How does a small protein grip a surface crowded with charges that water already solvates well? The target here, a polyketide cyclase from Amycolatopsis, offers a largely helical site where aspartates and arginines lie among a few nonpolar side chains. A binder must make up for the water it displaces from them.

Target sequence: MRHETIVDIQAGTDAVWPVLRDVADWPDWCETVERVSLLGDGPFGVGARARVKQPKMAELTWEVTELAPDSSFTWRTKGPGYVIEGGHFLTPLADGGTRARLTLDVTGPLAPLLWLLTGSRTRRYVDREGACLKRRCERTP

Starting binder, a nanobody: QVQLQESGGGLVQAGGSLRLSCAVSGIAVSLFMMYWYRQAPGKQRELVAIIVRSGYANYADSAKGRFTISRDNTKNTVYLQMDNLKPEDTAVYYCNADRKKDDYWGQGTQVTVSS

Structure prediction before any mutation:
């Protein structure tokens, strides 16, 4: 089960990446994220973990599995019979902007049931996260 | 009343260094994303450097390797160390504090780099 959203942001990746990777600050600009708590004192990179609470959802623990600075990170959470993977990919555009691609993948034996019960909300949250990131980064001085 | 006051600009020869300061009152810089922007005559305002709330810093390509943004929470001040300055760096430099609906700007400080 997979969903993705693509937004084109009128800001360079050098401005978008620090906003995207500063996950503890997401609740300040993204209404679909209530709370993010980093676990441990290490740098944000592969193996970093965070507790994330979203509206009408259980608090989930996510672990970063891939990270390329200025470019992308992917993190994963596991539950009973399912694995959820969230991908965040930035590509520079020729006009100096950034294309952000946010992905969500749900796998495992119970993924079809989870998708049936919560998939509408999950797709809406991913789309809203893309719109929030665009709005946050497209600041006019 | 929130106030951002830039200082440390001036005239410097190419290859020289300057340190800009942004003294902030009315808000805590630790709660805000802090930016340095610049605007040269006849050009659009452009990002130079950003420091996010966690302390992660990033830079525009034109500044990378030469400029360093930093933050001192006890003095409530943000800095831009500018090394190996070039005539292309000539601009008015602005400090900006941004959080949710709050967006505050300083009045700017002139940096002029002569050849």
């Amino acid at each position: 089960m997979r969903h993705e959203t693509i937004v084109d942001i009128q800001a360079g990746t050098d401005a978008v990446w620090p906003v995207l990777r500063d996950v503890a600050d997401w609740p300040d600009w993204c209404e679909t994220v209530e709370r993010v708590s980093l676990l441990g004192d290490g740098p944000f990179g592969v193996g970093a973990r965070a507790r994330v609470k979203q509206p009408k959802m259980a608090e989930l623990t996510w672990e970063v599995t891939e990270l390329a600075p200025d470019s992308s990170f992917t993190w994963r959470t596991k539950g009973p019979g399912y694995v959820i993977e969230g991908g965040h990919f930035l590509t520079p555009l020729a006009d100096g902007g950034t294309r952000a691609r946010l992905t969500l993948d749900v796998t495992g034996p119970l993924a079809p049931l989870l998708w049936l019960l919560t998939g509408s909300r999950t797709r809406r949250y991913v789309d809203r996260e893309g719109a929030c990131l665009k709005r946050r980064c497209e600041r006019t001085p | 009343q929130v106030q951002l006051q830039e200082s440390g600009g001036g005239l410097v020869q190419a290859g020289g260094s300057l340190r800009l300061s942004c003294a902030v009152s009315g808000i805590a810089v630790s709660l805000f994303m802090m930016y340095w922007y610049r605007q040269a005559p006849g050009k659009q305002r452009e990002l130079v450097a950003i420091i996010v709330r966690s302390g992660y810093a990033n830079y525009a390509d034109s500044a990378k390797g030469r400029f360093t943004i930093s933050r001192d929470n006890t003095k409530n001040t943000v800095y831009l160390q500018m090394d190996n300055l070039k005539p292309e760096d000539t601009a008015v430099y602005y400090c900006n504090a941004d959080r949710k609906k709050d967006d505050y700007w300083g009045q700017g400080t002139q940096v002029t780099v002569s050849s």

All structures and outcomes here are computed predictions, not measurements. Residues are numbered sequentially along each chain, without an antibody numbering scheme. Each variant mutates the template, meaning the best binder so far.

## Variant 1

Problem. With M34T in CDR1, how would the binder fare against the template?

Solution. Likely on par, so the template stays. Neither methionine nor threonine makes steady contact with the target here, which probably explains the indifference.

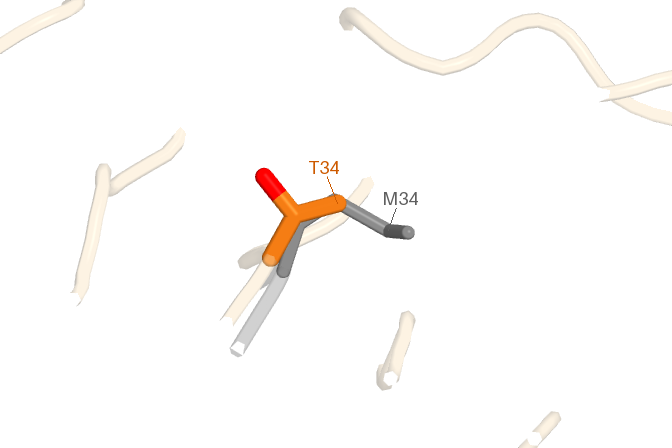
M34T, with no target residue near enough to draw; close-ups show old side chains in gray, new ones in orange and target residues in blue. Dashes in these pictures mark polar contacts in a single prediction; the description keeps to bonds found in a majority of the models.

## Variant 2

Problem. Is I50G with Y56K, both in CDR2, predicted to improve on the template?

Solution. No, it is a large step backward, with no reliable binding mode. In the template, Ile50 rests on target Pro18, while Tyr56 hydrogen-bonds to target Trp17 and lies against Trp17, Pro18 and Arg21. Glycine removes a side chain and lysine replaces a ring with a flexible cation. Either could undo this packing.

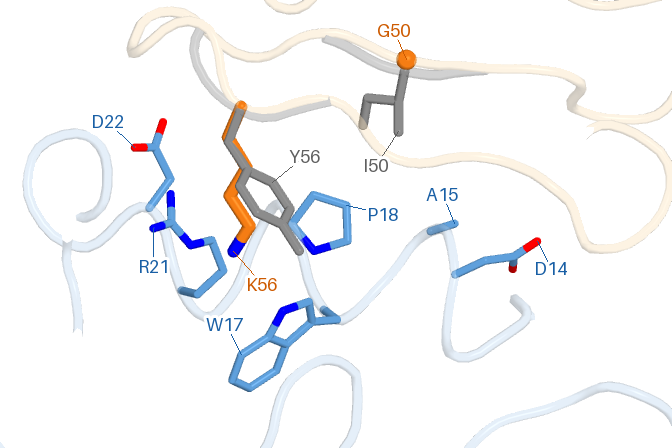
I50G and Y56K near target Trp17, Pro18 and Arg21.

## Variant 3

Problem. Summarise the binding consequence of S54Y in CDR2.

Solution. Predicted binding is greatly reduced. Binder Ser54 hydrogen-bonds to target Asp22, whereas the variant cannot be placed with confidence. Tyrosine also has a hydroxyl, but presumably holds it too far out to serve the same partner.

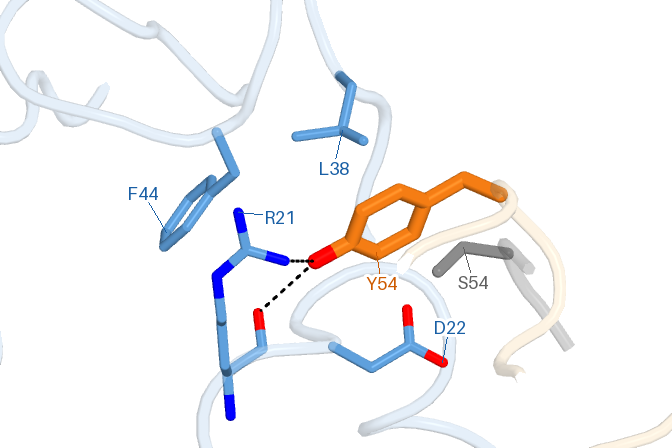
S54Y near target Arg21 and Asp22.

## Variant 4

Problem. Were the binder to carry V52I in CDR2, how would it fare?

Solution. Likely far worse, with no dependable pose. Binder Val52 sits against target Pro18 and Asp22. Isoleucine adds just one carbon, which suggests a snug fit with little room to spare.

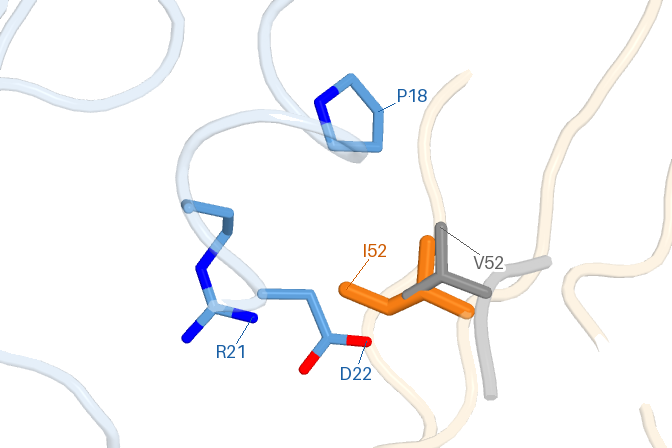
V52I near target Pro18 and Asp22.

## Variant 5

Problem. Is the CDR2 pair S54N and N58D predicted to be an improvement?

Solution. No, it falls far behind, and its pose is uncertain. Binder Ser54 bonds to target Asp22, while binder Asn58 hydrogen-bonds to target Asp70 and the Asp14 backbone and touches Asp14 and Pro18. Aspartate would put a negative charge among these acids and remove a hydrogen-bond donor, though S54N may also contribute.

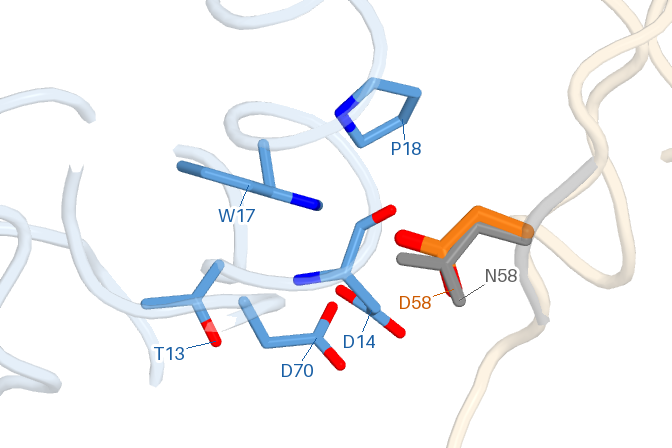
N58D near target Asp14, Pro18 and Asp70.

## Variant 6

Problem. What does D98L in CDR3 do to binding?

Solution. Predicted binding is enhanced, and this becomes the template. Binder Asp98 forms salt bridges with target Arg136 and Arg139; leucine packs against them instead. Arginine has a hydrocarbon stem, so nonpolar contact may pay here while avoiding the cost of desolvating a carboxylate.

Elsewhere, binder Tyr37 reaches target Pro141, and binder Arg53 and Lys100 gain backbone hydrogen bonds with target Asp22 and Asp28, respectively. Arg53 loses its salt bridge to Asp28.

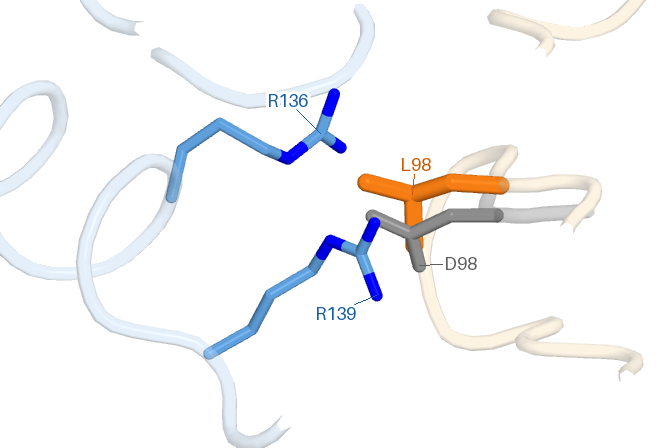
D98L near target Arg136 and Arg139.

## Variant 7

Problem. How would a binder carrying Y56R in CDR2 and N96M in CDR3 fare?

Solution. Likely much worse than the template, with no convincing complex. The mutations remove binder Tyr56's ring from beside target Trp17 and Pro18, and binder Asn96's hydrogen bond to target Arg139. Their separate costs cannot be read from this variant.

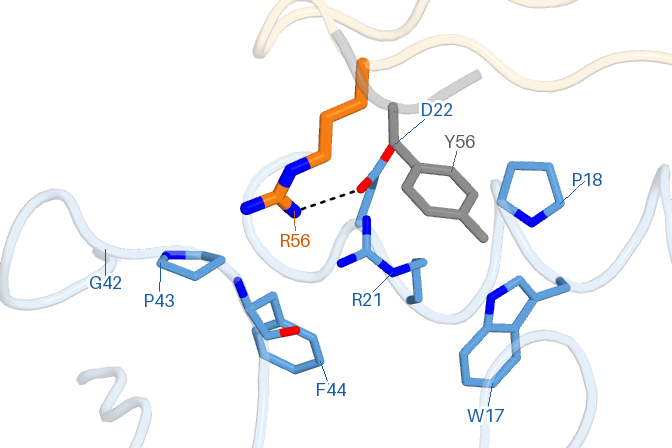
Y56R near target Trp17, Pro18 and Arg21.

## Variant 8

Problem. Is N58V in CDR2 predicted to improve on the template?

Solution. No, it is a major setback, leaving the pose unresolved. Valine might still touch target Pro18, but its side chain cannot replace asparagine's hydrogen bonds to target Asp70 and the Asp14 backbone. The amide appears to matter.

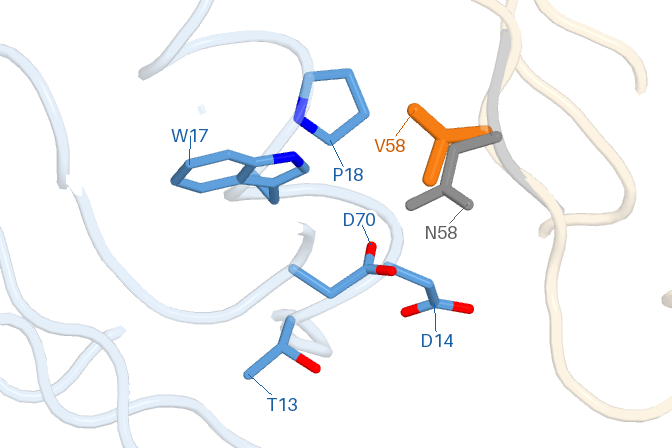
N58V near target Asp14, Pro18 and Asp70.

## Variant 9

Problem. Summarise the binding consequence of N58Y in CDR2 with L98D in CDR3.

Solution. Predicted binding drops sharply, and no trustworthy pose emerges. A bulky ring replaces the amide that bonds to target Asp14 and Asp70, while the leucine against target Arg136 and Arg139 reverts to aspartate. The starting binder docks with Asp98, so suspicion falls mainly on N58Y, although it is not tested alone.

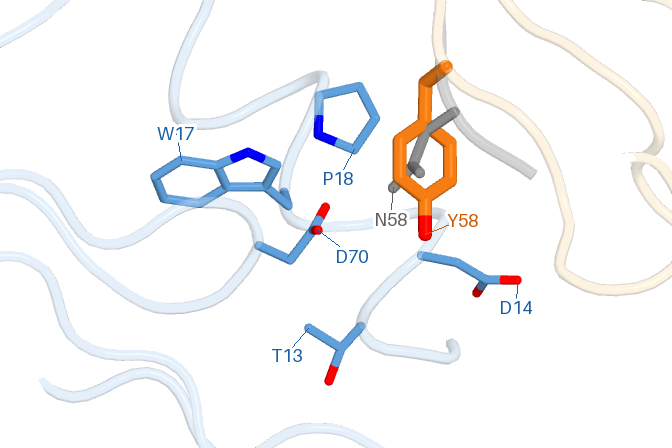
N58Y near target Asp14, Pro18 and Asp70.

## Variant 10

Problem. Were the binder to carry F32Y and M33R in CDR1, how would it fare?

Solution. Likely better, and both mutations enter the template. Binder position 32 has no steady target contact before or after. Binder Met33 lies against target Val19, whereas arginine forms salt bridges with target Asp25 and Asp28, at the price of approaching the like-charged target Arg136. This pairing is a plausible source of the gain, but the mutations are not separated.

Binder Lys100 also gains a backbone hydrogen bond with Arg136. Packing is lost between binder Tyr35 and target Arg139, and between binder Tyr37 and Trp105 and target Pro141.

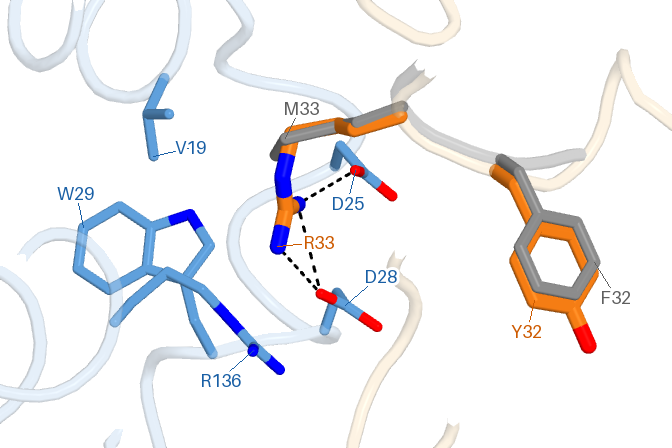
F32Y and M33R with target Val19, Asp25, Asp28 and Arg136.

## Variant 11

Problem. Is Y56R alone predicted to be an improvement?

Solution. No, it is far worse. The binder docks differently, with Arg56 hydrogen-bonding to the backbone of target Pro27 and Asp28, away from tyrosine's partners Trp17, Pro18 and Arg21. Arginine probably suits the original spot poorly, lacking an aromatic ring and sharing Arg21's charge.

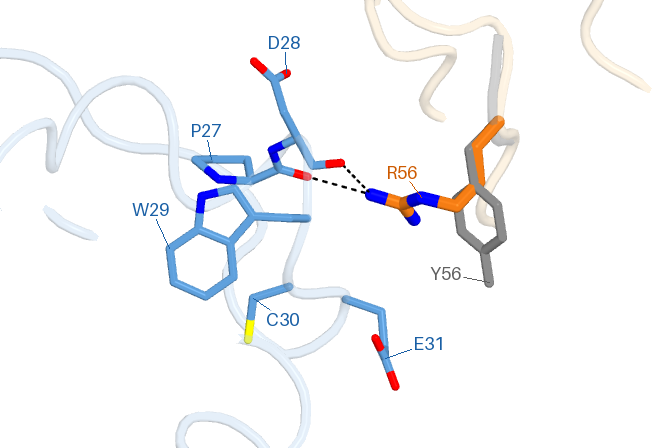
Y56R with target Pro27, Asp28 and Trp29.

## Variant 12

Problem. What is the binding consequence of Y56W?

Solution. Predicted binding is much reduced, with no reliable pose. Tryptophan is aromatic, but it is larger and lacks tyrosine's hydroxyl. The fit against target Trp17, Pro18 and Arg21 seems to need tyrosine's particular shape, its hydrogen bond to Trp17, or both.

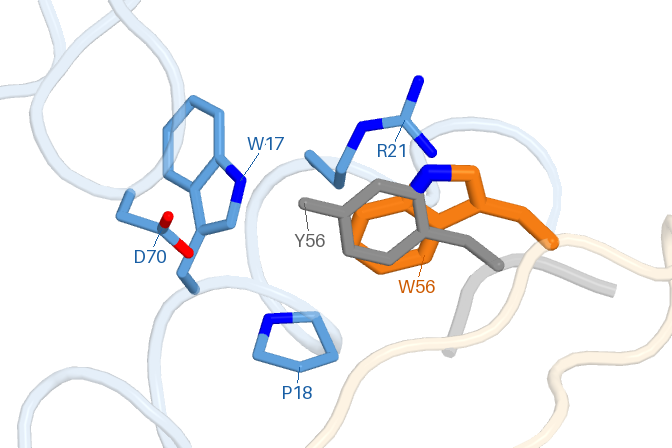
Y56W near target Trp17, Pro18 and Arg21.

## Variant 13

Problem. With D103Y in CDR3, how would the binder compare with the template?

Solution. Likely far worse. Binder Asp103 forms a salt bridge with target Arg139, while tyrosine finds no lasting contact. Binder Tyr37 and Asn96 also lose their hydrogen bonds to Arg139, although binder Trp105 regains contact with target Pro141. The aspartate may hold Arg139 in position for its other partners.

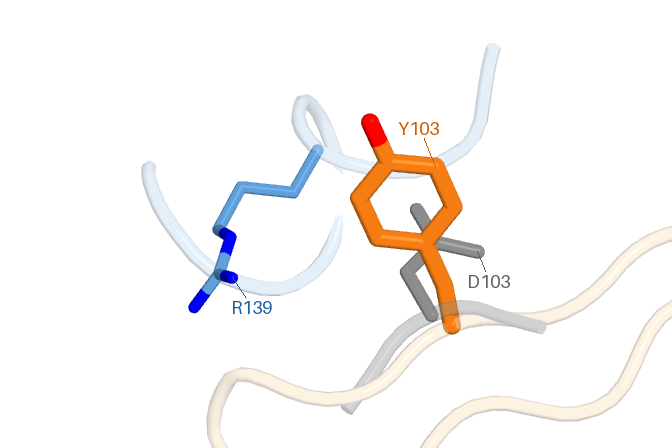
D103Y near target Arg139.

## Variant 14

Problem. Is L98D alone predicted to improve on the present template?

Solution. Yes, and it becomes the new template. Leucine's packing on target Arg136 and Arg139 gives way to salt bridges with both, and contact with Arg139 stays close. Binder Ser54 also gains a backbone hydrogen bond with target Asp22.

This reverses the preference seen in variant 6, but the binder now has Arg33 near target Arg136. Aspartate may offset that crowding of positive charge, making it more valuable than it is alongside Met33.

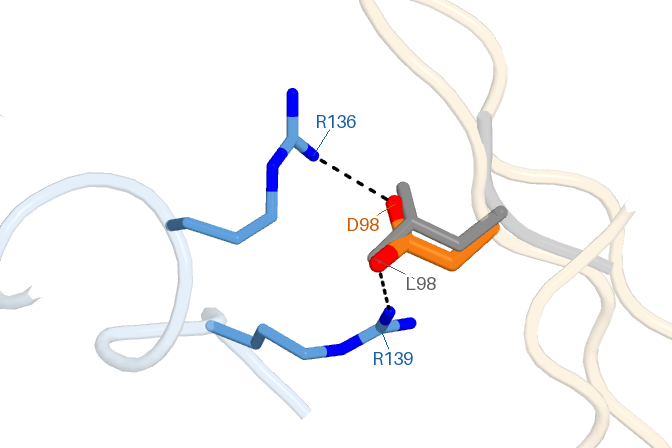
L98D near target Arg136 and Arg139.

## Variant 15

Problem. Summarise the binding consequence of Y56R now that the template has Asp98.

Solution. Predicted binding again falls steeply, this time without a credible pose. The change in CDR3 apparently cannot make up for removing tyrosine's hydrogen bond and packing around target Trp17, Pro18 and Arg21.

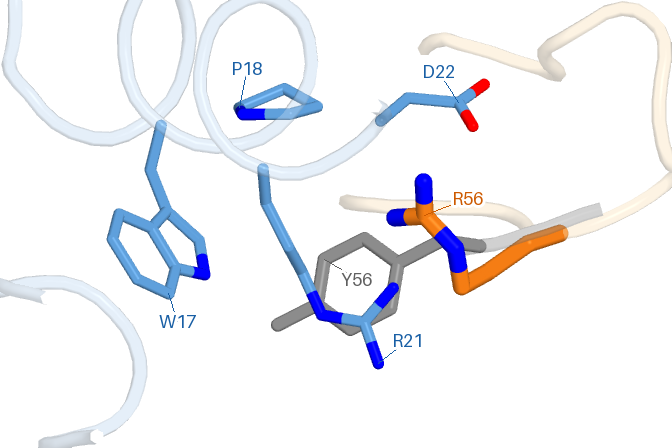
Y56R near target Trp17, Pro18, Arg21 and Asp22.

## Variant 16

Problem. Were the binder to carry R33I in CDR1, how would it fare?

Solution. Likely much worse. Isoleucine gives up the salt bridges to target Asp25 and Asp28 and only grazes target Val19 and Arg136. Binder Lys100 trades its backbone hydrogen bonds with Asp28 and Arg136 for a salt bridge to Asp28, and binder Asp98 gains a backbone bond with Arg136. These adjustments seem unable to replace arginine.

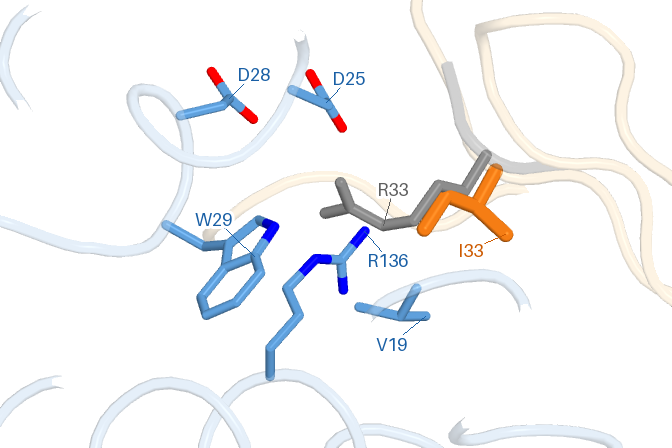
R33I near target Val19, Asp25, Asp28 and Arg136.

## Variant 17

Problem. Is R33K predicted to be an improvement?

Solution. No, it is a large step backward. Lysine keeps the salt bridges to target Asp25 and Asp28, remains near target Arg136 and adds packing on target Val19, while binder Ser54 loses its backbone bond with target Asp22. These contacts hardly explain so large a drop. Arginine's broad, flat guanidinium may engage the acids with better geometry.

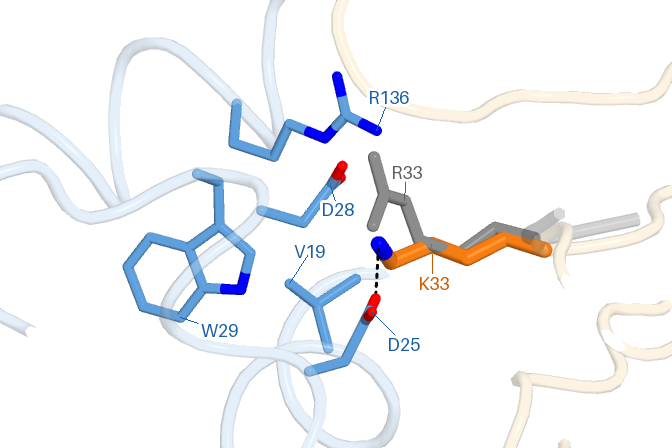
R33K near target Val19, Asp25, Asp28 and Arg136.

## Variant 18

Problem. What does D98A in CDR3 do to binding?

Solution. Predicted binding is reduced, so the template stays. Alanine loses the salt bridges to target Arg136 and Arg139 and makes no steady contact, presumably being too short to pack as leucine does. Binder Ser54 loses its backbone bond with target Asp22, while binder Ala60 gains one with target Asp14.

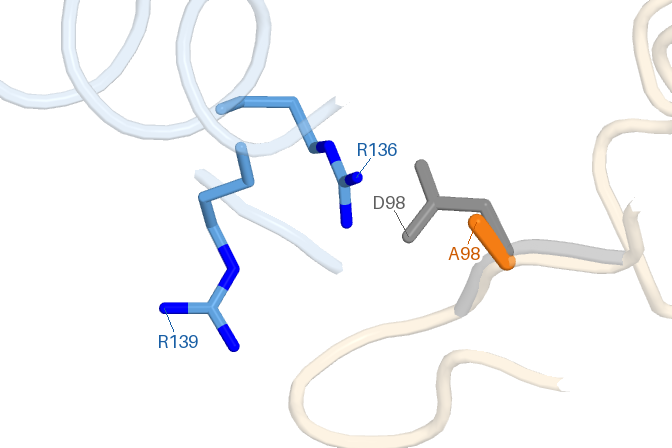
D98A near target Arg136 and Arg139.

## What the target asks of a binder

The best design is variant 14, which differs from the start only by F32Y and M33R and is predicted to bind far better, with a confidently modelled interface.

Final binder: QVQLQESGGGLVQAGGSLRLSCAVSGIAVSLYRMYWYRQAPGKQRELVAIIVRSGYANYADSAKGRFTISRDNTKNTVYLQMDNLKPEDTAVYYCNADRKKDDYWGQGTQVTVSS

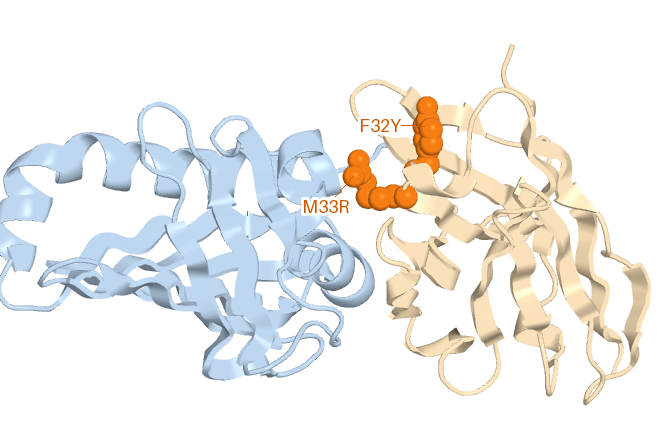
The final complex, with the target pale blue, the binder pale orange and side chains that differ from the start as orange spheres.

The predictions favor a closely fitted CDR2. Binder Ile50 and Val52 cover target Pro18, and binder Tyr56 supplies a ring and hydrogen bond at target Trp17. Small polar side chains, binder Ser54 and Asn58, serve target Asp22, Asp70 and the Asp14 backbone. Every variant that alters this loop is predicted to be far worse, although position 50 is never changed alone.

They also favor matched charges. Binder Arg33 pairs with target Asp25 and Asp28, supported by binder Arg53 at Asp25. Binder Asp103 pairs with target Arg139, aided by hydrogen bonds from binder Tyr37 and Asn96. With Arg33 present, binder position 98 does best as aspartate, facing target Arg136 and Arg139; in the starting background, leucine is preferred.

The changes to avoid, by these predictions, are extra bulk at binder positions 52 and 54, arginine or tryptophan at 56, loss of the amide at 58, loss of the acid at 103, alanine at 98, and isoleucine or even lysine in place of Arg33.